Scientist: The target is a HIT domain-containing protein from Mesangiospermae.

Target sequence: MASRYISRLARVSSHLSPNPLMASEKEAALAAAPPSDSPTIFDKIIKKEIPSAVVFEDDKVLAFRDISPQAPTHILIIPKVKDGLSGLSKAEERHCEILGRLLYTAKLVAKQEGLEDGFRIVINDGPSGCQSVYHLHIHLLGGRQMNWPPG

Starting binder sequence: GNKAKKALERFIKVRADKATEQVAMQKKISEGEKKKLRKEIKEIVKELLEERFPEILKKLEKGDASAITYEDLYLFAFELRKRVKELQ

Folding the sequences together gives this model.
């Protein structure tokens, strides 16, 4: 019983692997650096130092396609300023405005992507949530039937 | 040596498997078509390593896959997706 559950968790989304030979999202998340204010690859994407497929950008939010999509539409939505938001669990009341902007951006991007039949958003937090980049991000997933339960 | 050969073979396999599954997610393709596509993508991975990512190839030839950074993988994945889209 527990082994089947662990096997399903190992198939949860992953975009980053510190070891290039790792095959699963769980392995990537377990190998990820601890949460910190240190730069991540998202900082380079925000600064345009490496290429990305941007689909939305304003002064506070950036949305770009996941390089390893888990659905026909898979977009990451991030705050451009980390402000201590290495993950959702680090949010404070003062962050409600940016959190609201991130959710609203997900709605706008879903419309732009033609997801009228529905979509899913996911925020992974911490190792058990399979977070692999410690810069808060929303996964927008769509373009197929989403399964229930998630994960 | 043998460690280097295994590291290179695994890199090629993992990258090609991931890219093949991404195409299959976007399109309904048969298992035979998927197998053929995986073989074609493996060749593209080898070409990209030699043509655009000699630093990754050098790390793999030393058998030191752990020296490959996430940035290396991200840039590789970005270029691979461009090449795979050109197949379609």
């Amino acid at each position: 019983m527990a082994s089947r559950y662990i096997s399903r968790l190992a198939r949860v989304s992953s975009h980053l692997s510190p070891n290039p030979l790792m095959a699963s999202e769980k392995e990537a998340a377990l190998a990820a650096a601890p949460p910190s204010d240190s730069p991540t690859i998202f900082d380079k994407i925000i600064k345009k130092e490496i290429p990305s497929a941007v689909v939305f950008e304003d002064d506070k939010v950036l949305a770009f396609r996941d390089i390893s999509p888990q659905a026909p539409t898979h977009i990451l939505i991030i705050p451009k300023v980390k402000d201590g938001l290495s993950g959702l669990s680090k949010a404070e009341e003062r962050h409600c405005e940016i959190l609201g902007r991130l959710l609203y951006t997900a709605k706008l991007v879903a419309k732009q992507e033609g997801l009228e039949d529905g979509f899913r958003i996911v925020i992974n937090d911490g190792p058990s949530g399979c977070q692999s980049v410690y810069h808060l991000h929303i996964h927008l997933l769509g373009g197929r039937q989403m399964n229930w339960p998630p994960g | 040596g043998n460690k280097a050969k295994k590291a290179l073979e695994r890199f090629i396999k993992v990258r090609a498997d991931k890219a093949t599954e991404q195409v299959a997610m976007q399109k309904k393709i048969s298992e035979g078509e998927k197998k053929k596509l995986r073989k074609e993508i493996k060749e593209i991975v080898k070409e990209l390593l030699e043509e655009r990512f000699p630093e990754i190839l050098k790390k793999l030839e030393k058998g030191d896959a752990s020296a490959i950074t996430y940035e290396d993988l991200y840039l590789f994945a970005f270029e691979l997706r461009k090449r795979v889209k050109e197949l379609q």

Colleague: Every structure and binding verdict here comes from computation, not from experimental measurement.

Scientist: The first variant changes the binder's lysine 18 to methionine and phenylalanine 78 to glutamine. How does it fare?

Colleague: It ranks far worse than the start. In the starting binder, Phe78 on helix 4 rests against the target's Pro51, Ser52 and Ile67, while Lys18 on helix 1 only grazes the target's Met22 and Ala23. The variant cannot be placed reliably on the target. A polar amide is probably a poor replacement for a ring on that largely nonpolar patch, though either substitution could contribute.

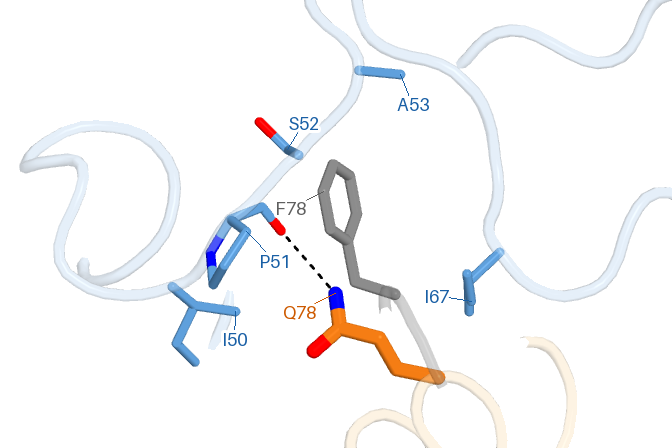
Binder phenylalanine 78 to glutamine, with the old side chain in gray, the new one in orange, and target residues including Pro51, Ser52 and Ile67 in blue. These views use one predicted model apiece and draw its polar contacts as dashes; the discussion ignores those that don't recur across predictions.

Scientist: What about phenylalanine 11 to tyrosine with glutamate 71 to proline?

Colleague: Predicted affinity falls. The binder's Phe11 originally touches target Pro20, and its Glu71, on helix 4, forms a salt bridge with target Lys44. No dependable arrangement emerges for the variant. Proline removes the negative charge and can disturb a helix, which makes it a plausible cause, but its effect is not isolated.

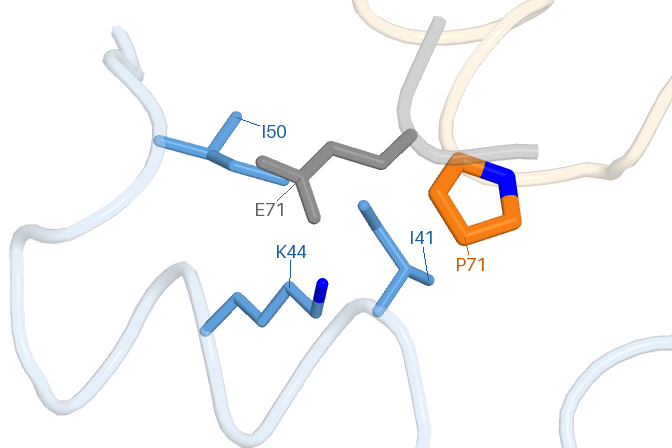
Binder glutamate 71 to proline, beside target Ile41, Lys44 and Ile50.

Scientist: Suppose helix 1 takes arginine 10 to methionine, lysine 18 to aspartate, methionine 25 to tyrosine and glutamine 26 to methionine.

Colleague: That is a poorer predicted binder than the start. Beforehand, binder Arg10 leans on target Leu21, and binder Met25 lies along the target loop from Pro69 to Pro72; the other two make only glancing contact. Afterwards the binding geometry is uncertain. Tyrosine may follow that loop less well than flexible methionine, but the charge changes could matter too.

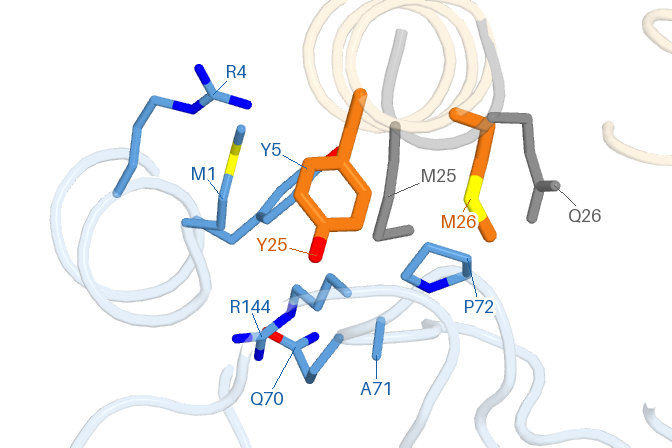
Binder methionine 25 to tyrosine and glutamine 26 to methionine, with target residues including Gln70, Ala71 and Pro72.

Scientist: And arginine 10 to leucine with alanine 65 to valine?

Colleague: It ranks about the same, so the start remains the current lead. Binder Leu10 keeps the contact with target Leu21 and adds target Ile6. In a binder loop, Ala65 touches the target's Pro20 and Leu21, whereas valine touches only Leu21. The gain and loss may cancel, or neither may count for much.

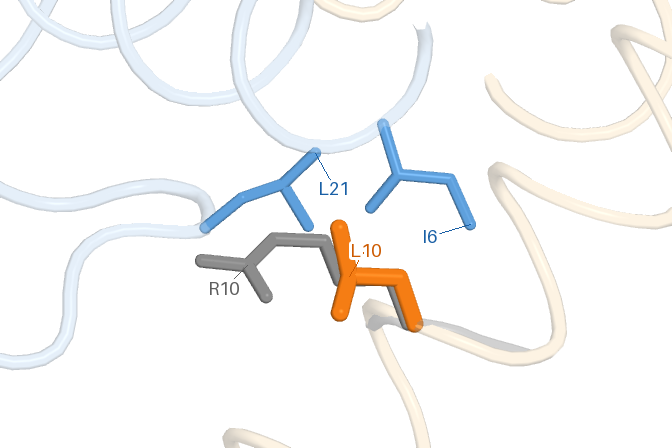
Binder arginine 10 to leucine near target Ile6 and Leu21, with the old binder overlaid on the new pose.

Scientist: What does glutamate 71 to aspartate do alone?

Colleague: It is inferior by the score. Aspartate keeps the charge but is shorter by a methylene group, and the complex no longer has a trustworthy predicted arrangement. I infer that the binder needs glutamate's reach to lie against target Lys44 and pair with its charged tip.

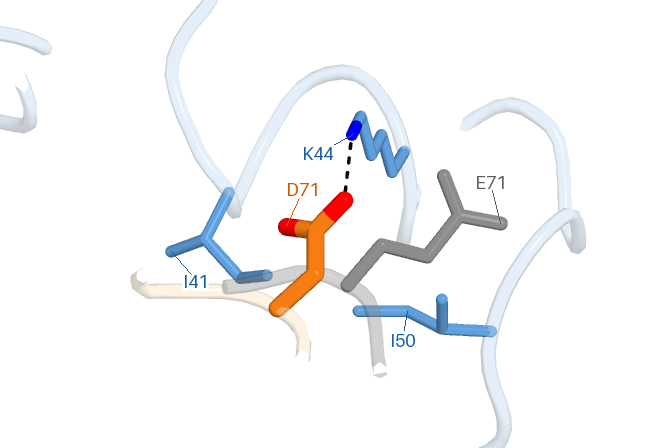
Binder glutamate 71 to aspartate, with target Ile41, Lys44 and Ile50.

Scientist: How about its neighbor on helix 4, tyrosine 70 to valine?

Colleague: Predicted affinity rises, and this becomes the current lead. Binder Tyr70 sits against target Ile41, whereas the smaller valine only brushes it, and the binder repositions. Reduced contact does not itself explain a gain. Possibly removing the bulky ring lets the rest of the helix settle more favorably.

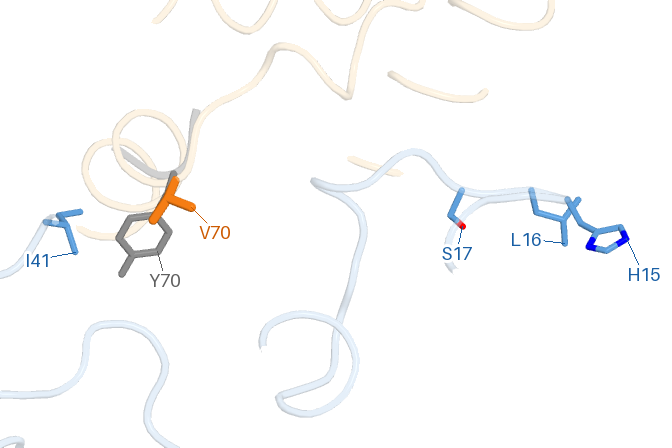
Binder tyrosine 70 to valine, with target His15, Leu16, Ser17 and Ile41.

Scientist: With Val70 carried forward, what comes of glutamine 26 to methionine and phenylalanine 78 to isoleucine?

Colleague: The pair ranks worse. In the current lead, binder Gln26 hydrogen-bonds to the backbone of target Pro72; methionine offers only packing there. Binder Ile78 retains the target's Pro51 and Ile67 but misses Ser52. As the binder moves, its Val14 meets target Ala23 and its Gln22 meets target Ser68, while its Leu75 leaves target Pro51. A branched side chain may cover the patch less fully than a ring, though both substitutions remain suspects.

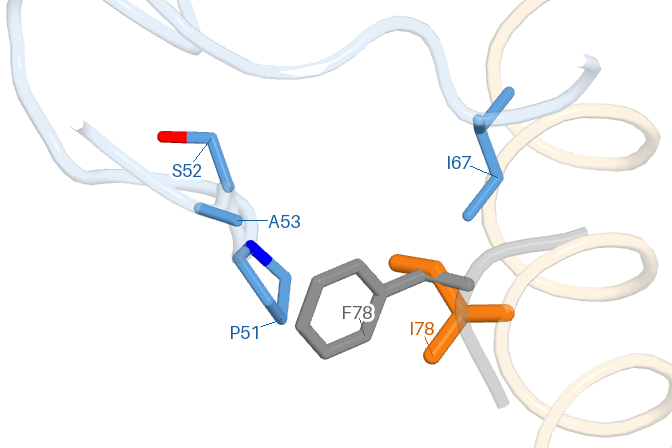
Binder phenylalanine 78 to isoleucine, with target Pro51, Ser52, Ala53 and Ile67.

Scientist: At the same positions, what about glutamine 26 to histidine and phenylalanine 78 to tryptophan?

Colleague: This is a better predicted binder, and both substitutions join Val70 in the current lead. Binder His26 also trades the hydrogen bond for packing against target Pro72, so that bond appears dispensable. Binder Trp78 preserves contact with the target's Pro51, Ser52 and Ile67. Its broader ring system may cover them more completely, but the credit cannot be divided between the two.

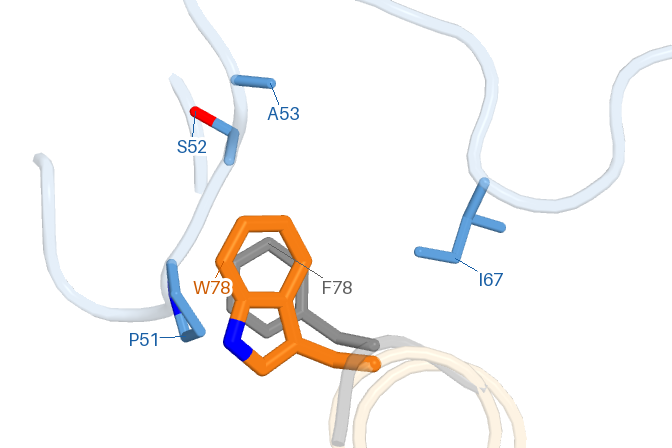
Binder phenylalanine 78 to tryptophan, with target Pro51, Ser52, Ala53 and Ile67.

Scientist: Next come alanine 7 to valine, arginine 15 to glutamine, lysine 18 to proline and leucine 75 to serine. What happens?

Colleague: Predicted affinity falls sharply. Binder Leu75 normally nestles against the target's Ile50 and Pro51, and serine gives that up. None of the new residues holds a consistent contact, the binder shifts, and its Ala65 leaves target Pro20. Losing a hydrophobic contact and putting proline inside helix 1 are both credible causes.

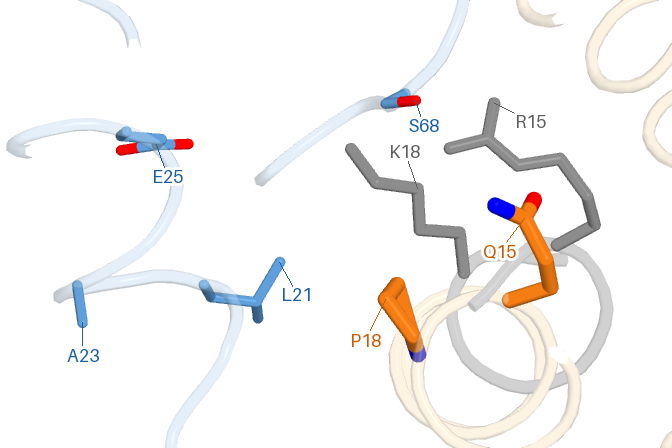
Binder lysine 18 to proline and arginine 15 to glutamine, with target Leu21, Ala23, Glu25 and Ser68.

Scientist: What about arginine 15 to glutamate by itself?

Colleague: Predicted affinity is essentially unchanged, and the current lead stands. Neither side chain engages the target consistently in this comparison, which may be why reversing the charge is tolerated. The binder moves and its Ala65 loses target Pro20, apparently at little cost.

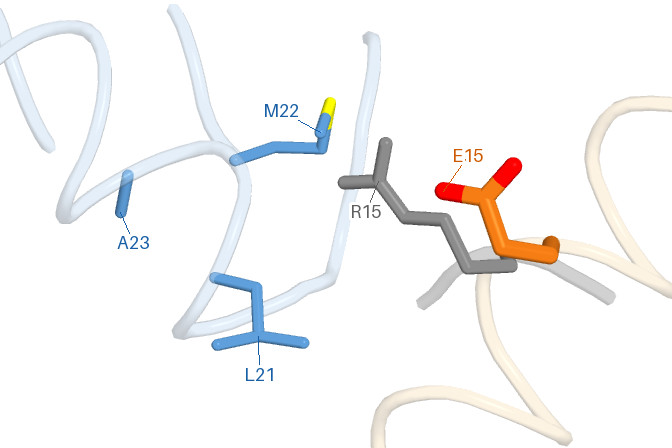
Binder arginine 15 to glutamate, near target Leu21, Met22 and Ala23.

Scientist: Take lysine 6 to arginine, arginine 10 to glutamine, lysine 18 to methionine and tryptophan 78 to methionine together.

Colleague: That variant is far inferior by the score, and its placement is unreliable. In the current lead, the binder's Lys6 and Arg10 have no lasting target contact, and its Lys18 only skims the target's Ala23, Glu25 and Ser68. Binder Trp78 is the one firmly engaged residue replaced, so losing its flat ring is the likeliest cause, though unproven.

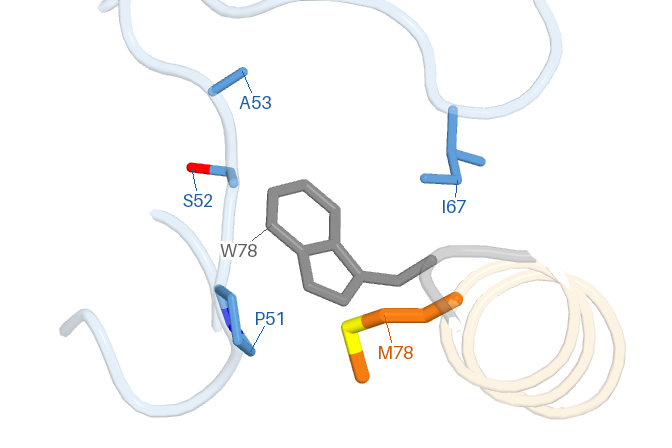
Binder tryptophan 78 to methionine, with target Pro51, Ser52, Ala53 and Ile67.

Scientist: And glutamate 40 to glutamine, on helix 2?

Colleague: It ranks about level with the current lead and is not kept. This binder position lies away from the target with either side chain, so neutralizing it presumably leaves the interface alone.

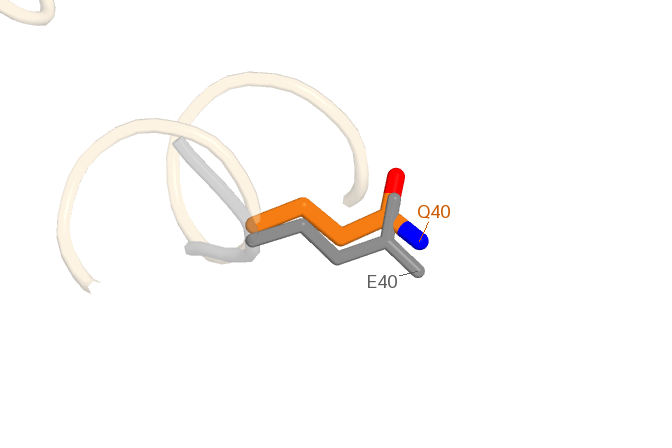
Binder glutamate 40 to glutamine, with no target residue near enough to draw.

Scientist: How do lysine 18 to tryptophan and alanine 77 to phenylalanine fare?

Colleague: They are predicted to destabilize the complex greatly. Binder Trp18 presses against target Ser68 and hydrogen-bonds to it, while binder Phe77 keeps alanine's contact with target Ile67 and adds target Ser13. The binder shifts, its Gln22 gaining a hydrogen bond to the backbone of target Pro69 and its Ala65 losing target Pro20 and Leu21. The added bulk may force a poorer overall fit despite the new local contacts.

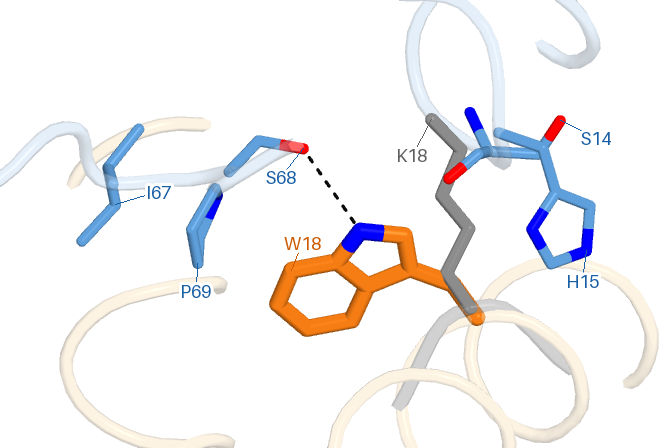
Binder lysine 18 to tryptophan near target Ile67, Ser68 and Pro69, with the old binder overlaid on the new pose.

Scientist: What does tryptophan 78 to glutamate do?

Colleague: It makes a far poorer predicted binder. The ring covering the target's Pro51, Ser52 and Ile67 is gone, and no convincing binding geometry remains. Here position 78 alone is responsible. Glutamate offers little nonpolar surface, and burying its charge without a partner would probably be costly.

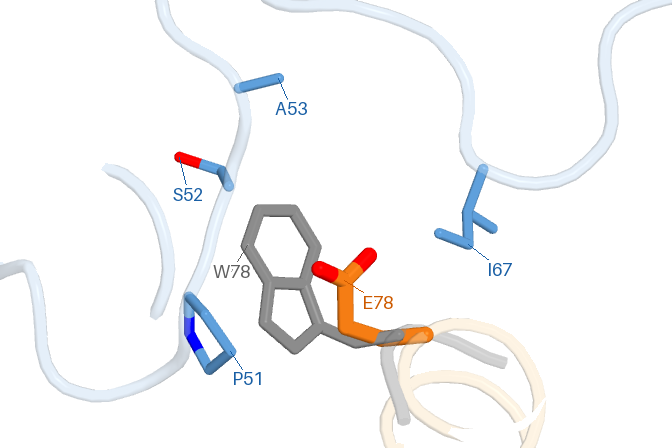
Binder tryptophan 78 to glutamate, with target Pro51, Ser52, Ala53 and Ile67.

Scientist: What about serine 66 to lysine?

Colleague: It is about equal by the score, so serine stays. This binder loop position forms no persistent target contact before or after, and the longer, charged side chain can presumably remain in water.

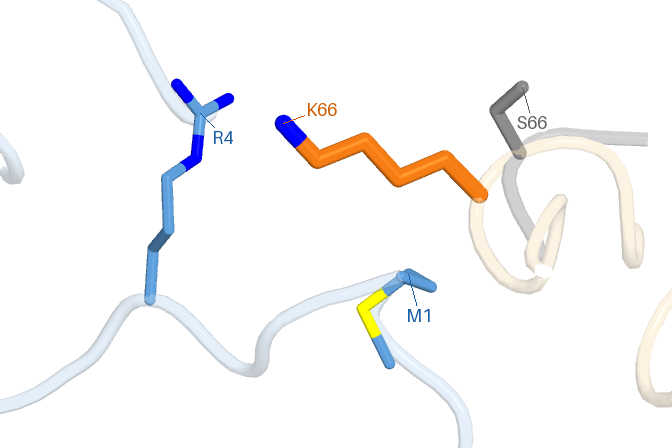
Binder serine 66 to lysine, with target Met1 and Arg4.

Scientist: And lysine 18 to valine with glutamate 71 to lysine?

Colleague: That ranks far worse. Binder Lys71 still lies against target Lys44, but the salt bridge gives way to neighboring positive charges. Binder Val18 merely grazes target His15, and the repositioned binder's Ala65 loses target Pro20. Repulsion is a reasonable inference, consistent with the other replacements of Glu71 ranking worse, although valine may contribute.

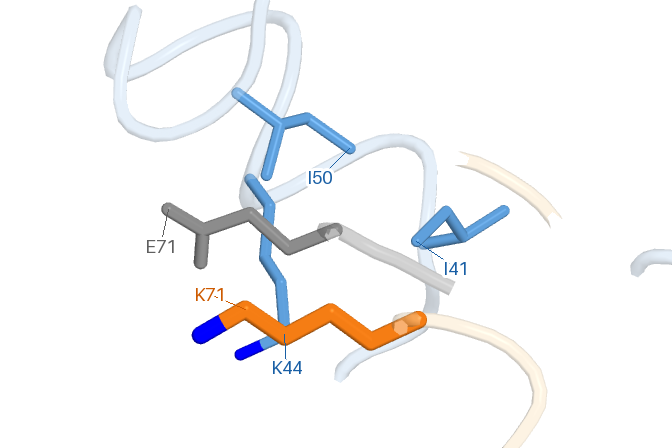
Binder glutamate 71 to lysine, with target Ile41, Lys44 and Ile50.

Scientist: How does lysine 6 to arginine do on its own?

Colleague: Predicted affinity holds about steady, and the current lead is retained. Both side chains are positive, and neither settles onto the target. The contact between binder Ala65 and target Pro20 again disappears without an evident penalty.

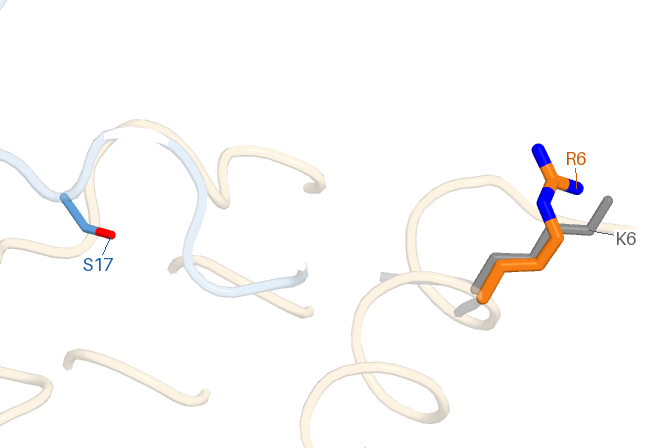
Binder lysine 6 to arginine, with target Ser17.

Scientist: What about tryptophan 78 to tyrosine?

Colleague: Predicted affinity falls. Binder Tyr78 reaches the target's Pro51 and Ile67 but not Ser52, as with isoleucine, and binder Ala65 loses target Pro20. An aromatic ring alone seems insufficient to match tryptophan: tyrosine is smaller, and its hydroxyl may alter how it sits.

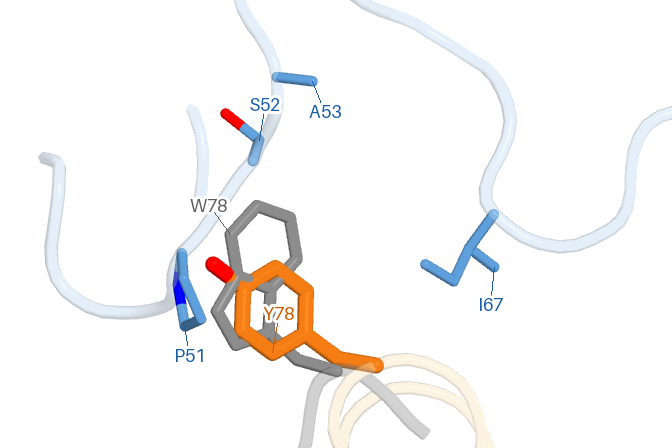
Binder tryptophan 78 to tyrosine, with target Pro51, Ser52, Ala53 and Ile67.

Scientist: What comes of lysine 6 to arginine, glutamine 22 to threonine, leucine 73 to histidine and alanine 77 to leucine?

Colleague: The variant is superior by the score and becomes the current lead. Binder Thr22 keeps the contact with target Pro69, and binder Leu77 keeps the one with target Ile67, while the binder's Arg6 and His73 have no regular target partner. Its unchanged Lys18 now lies against target Ser68 and hydrogen-bonds to the backbone of target Pro69. Shorter threonine may make room for that lysine, and leucine may add hydrophobic coverage, but neither effect is isolated.

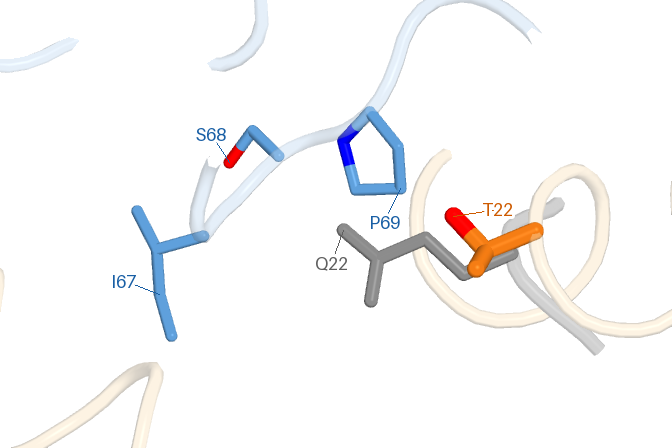
Binder glutamine 22 to threonine, with target Ile67, Ser68 and Pro69.

Scientist: Which design is best overall?

Colleague: That one, which ranks far better than the start and has a confidently predicted interface. It carries Arg6, Thr22, His26, Val70, His73, Leu77 and Trp78.

Final binder sequence: GNKAKRALERFIKVRADKATETVAMHKKISEGEKKKLRKEIKEIVKELLEERFPEILKKLEKGDASAITVEDHYLFLWELRKRVKELQ

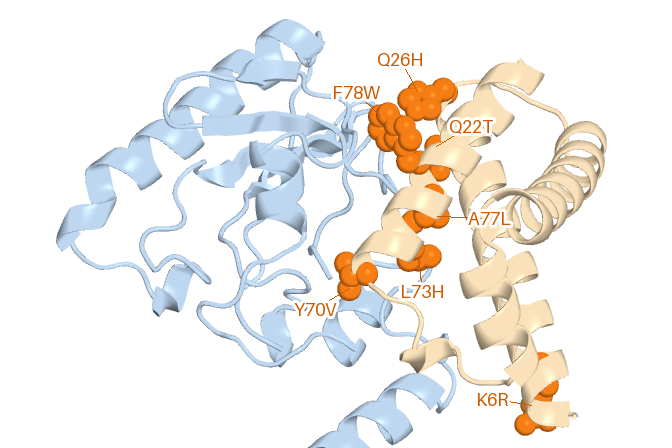
The whole final complex, with the target in pale blue, the binder in pale orange, and side chains that differ from the start as orange spheres.

Scientist: So what does this target want from a binder?

Colleague: The predictions favor a largely hydrophobic face on helix 4 with a well-placed negative charge. Position 78 favors a broad ring, with tryptophan covering the target's Pro51, Ser52, Ala53 and Ile67. Position 71 favors glutamate, apparently for both its charge and its reach toward target Lys44. Binder Leu75 meets target Ile50 and Pro51, binder Leu77 meets target Ile67, and compact valine is preferred to tyrosine at position 70, beside target Ile41. Binder Tyr74 spans the target's Ile41, Ile45, Ile50 and Ile67 and hydrogen-bonds to its Pro51 backbone, though no variant tests it.

On helix 1, the favored design lays Lys18, Thr22, Met25 and His26 along the target loop from Ser68 to Pro72. Binder Val14 touches target Ala23, and binder Arg15 hydrogen-bonds to the backbone of target Leu21, although an earlier lead tolerates glutamate there.

The predictions disfavor shortening Glu71 or replacing Trp78 with glutamate or tyrosine. Less certainly, because the substitutions come in groups, they disfavor helical prolines, a positive charge at 71, serine at 75, and bulky rings at 18 and 77 together. Every variant replacing binder Lys18 ranks worse, though none changes it alone. Single substitutions at binder positions 6, 40 and 66, outside the steady interface, make little predicted difference.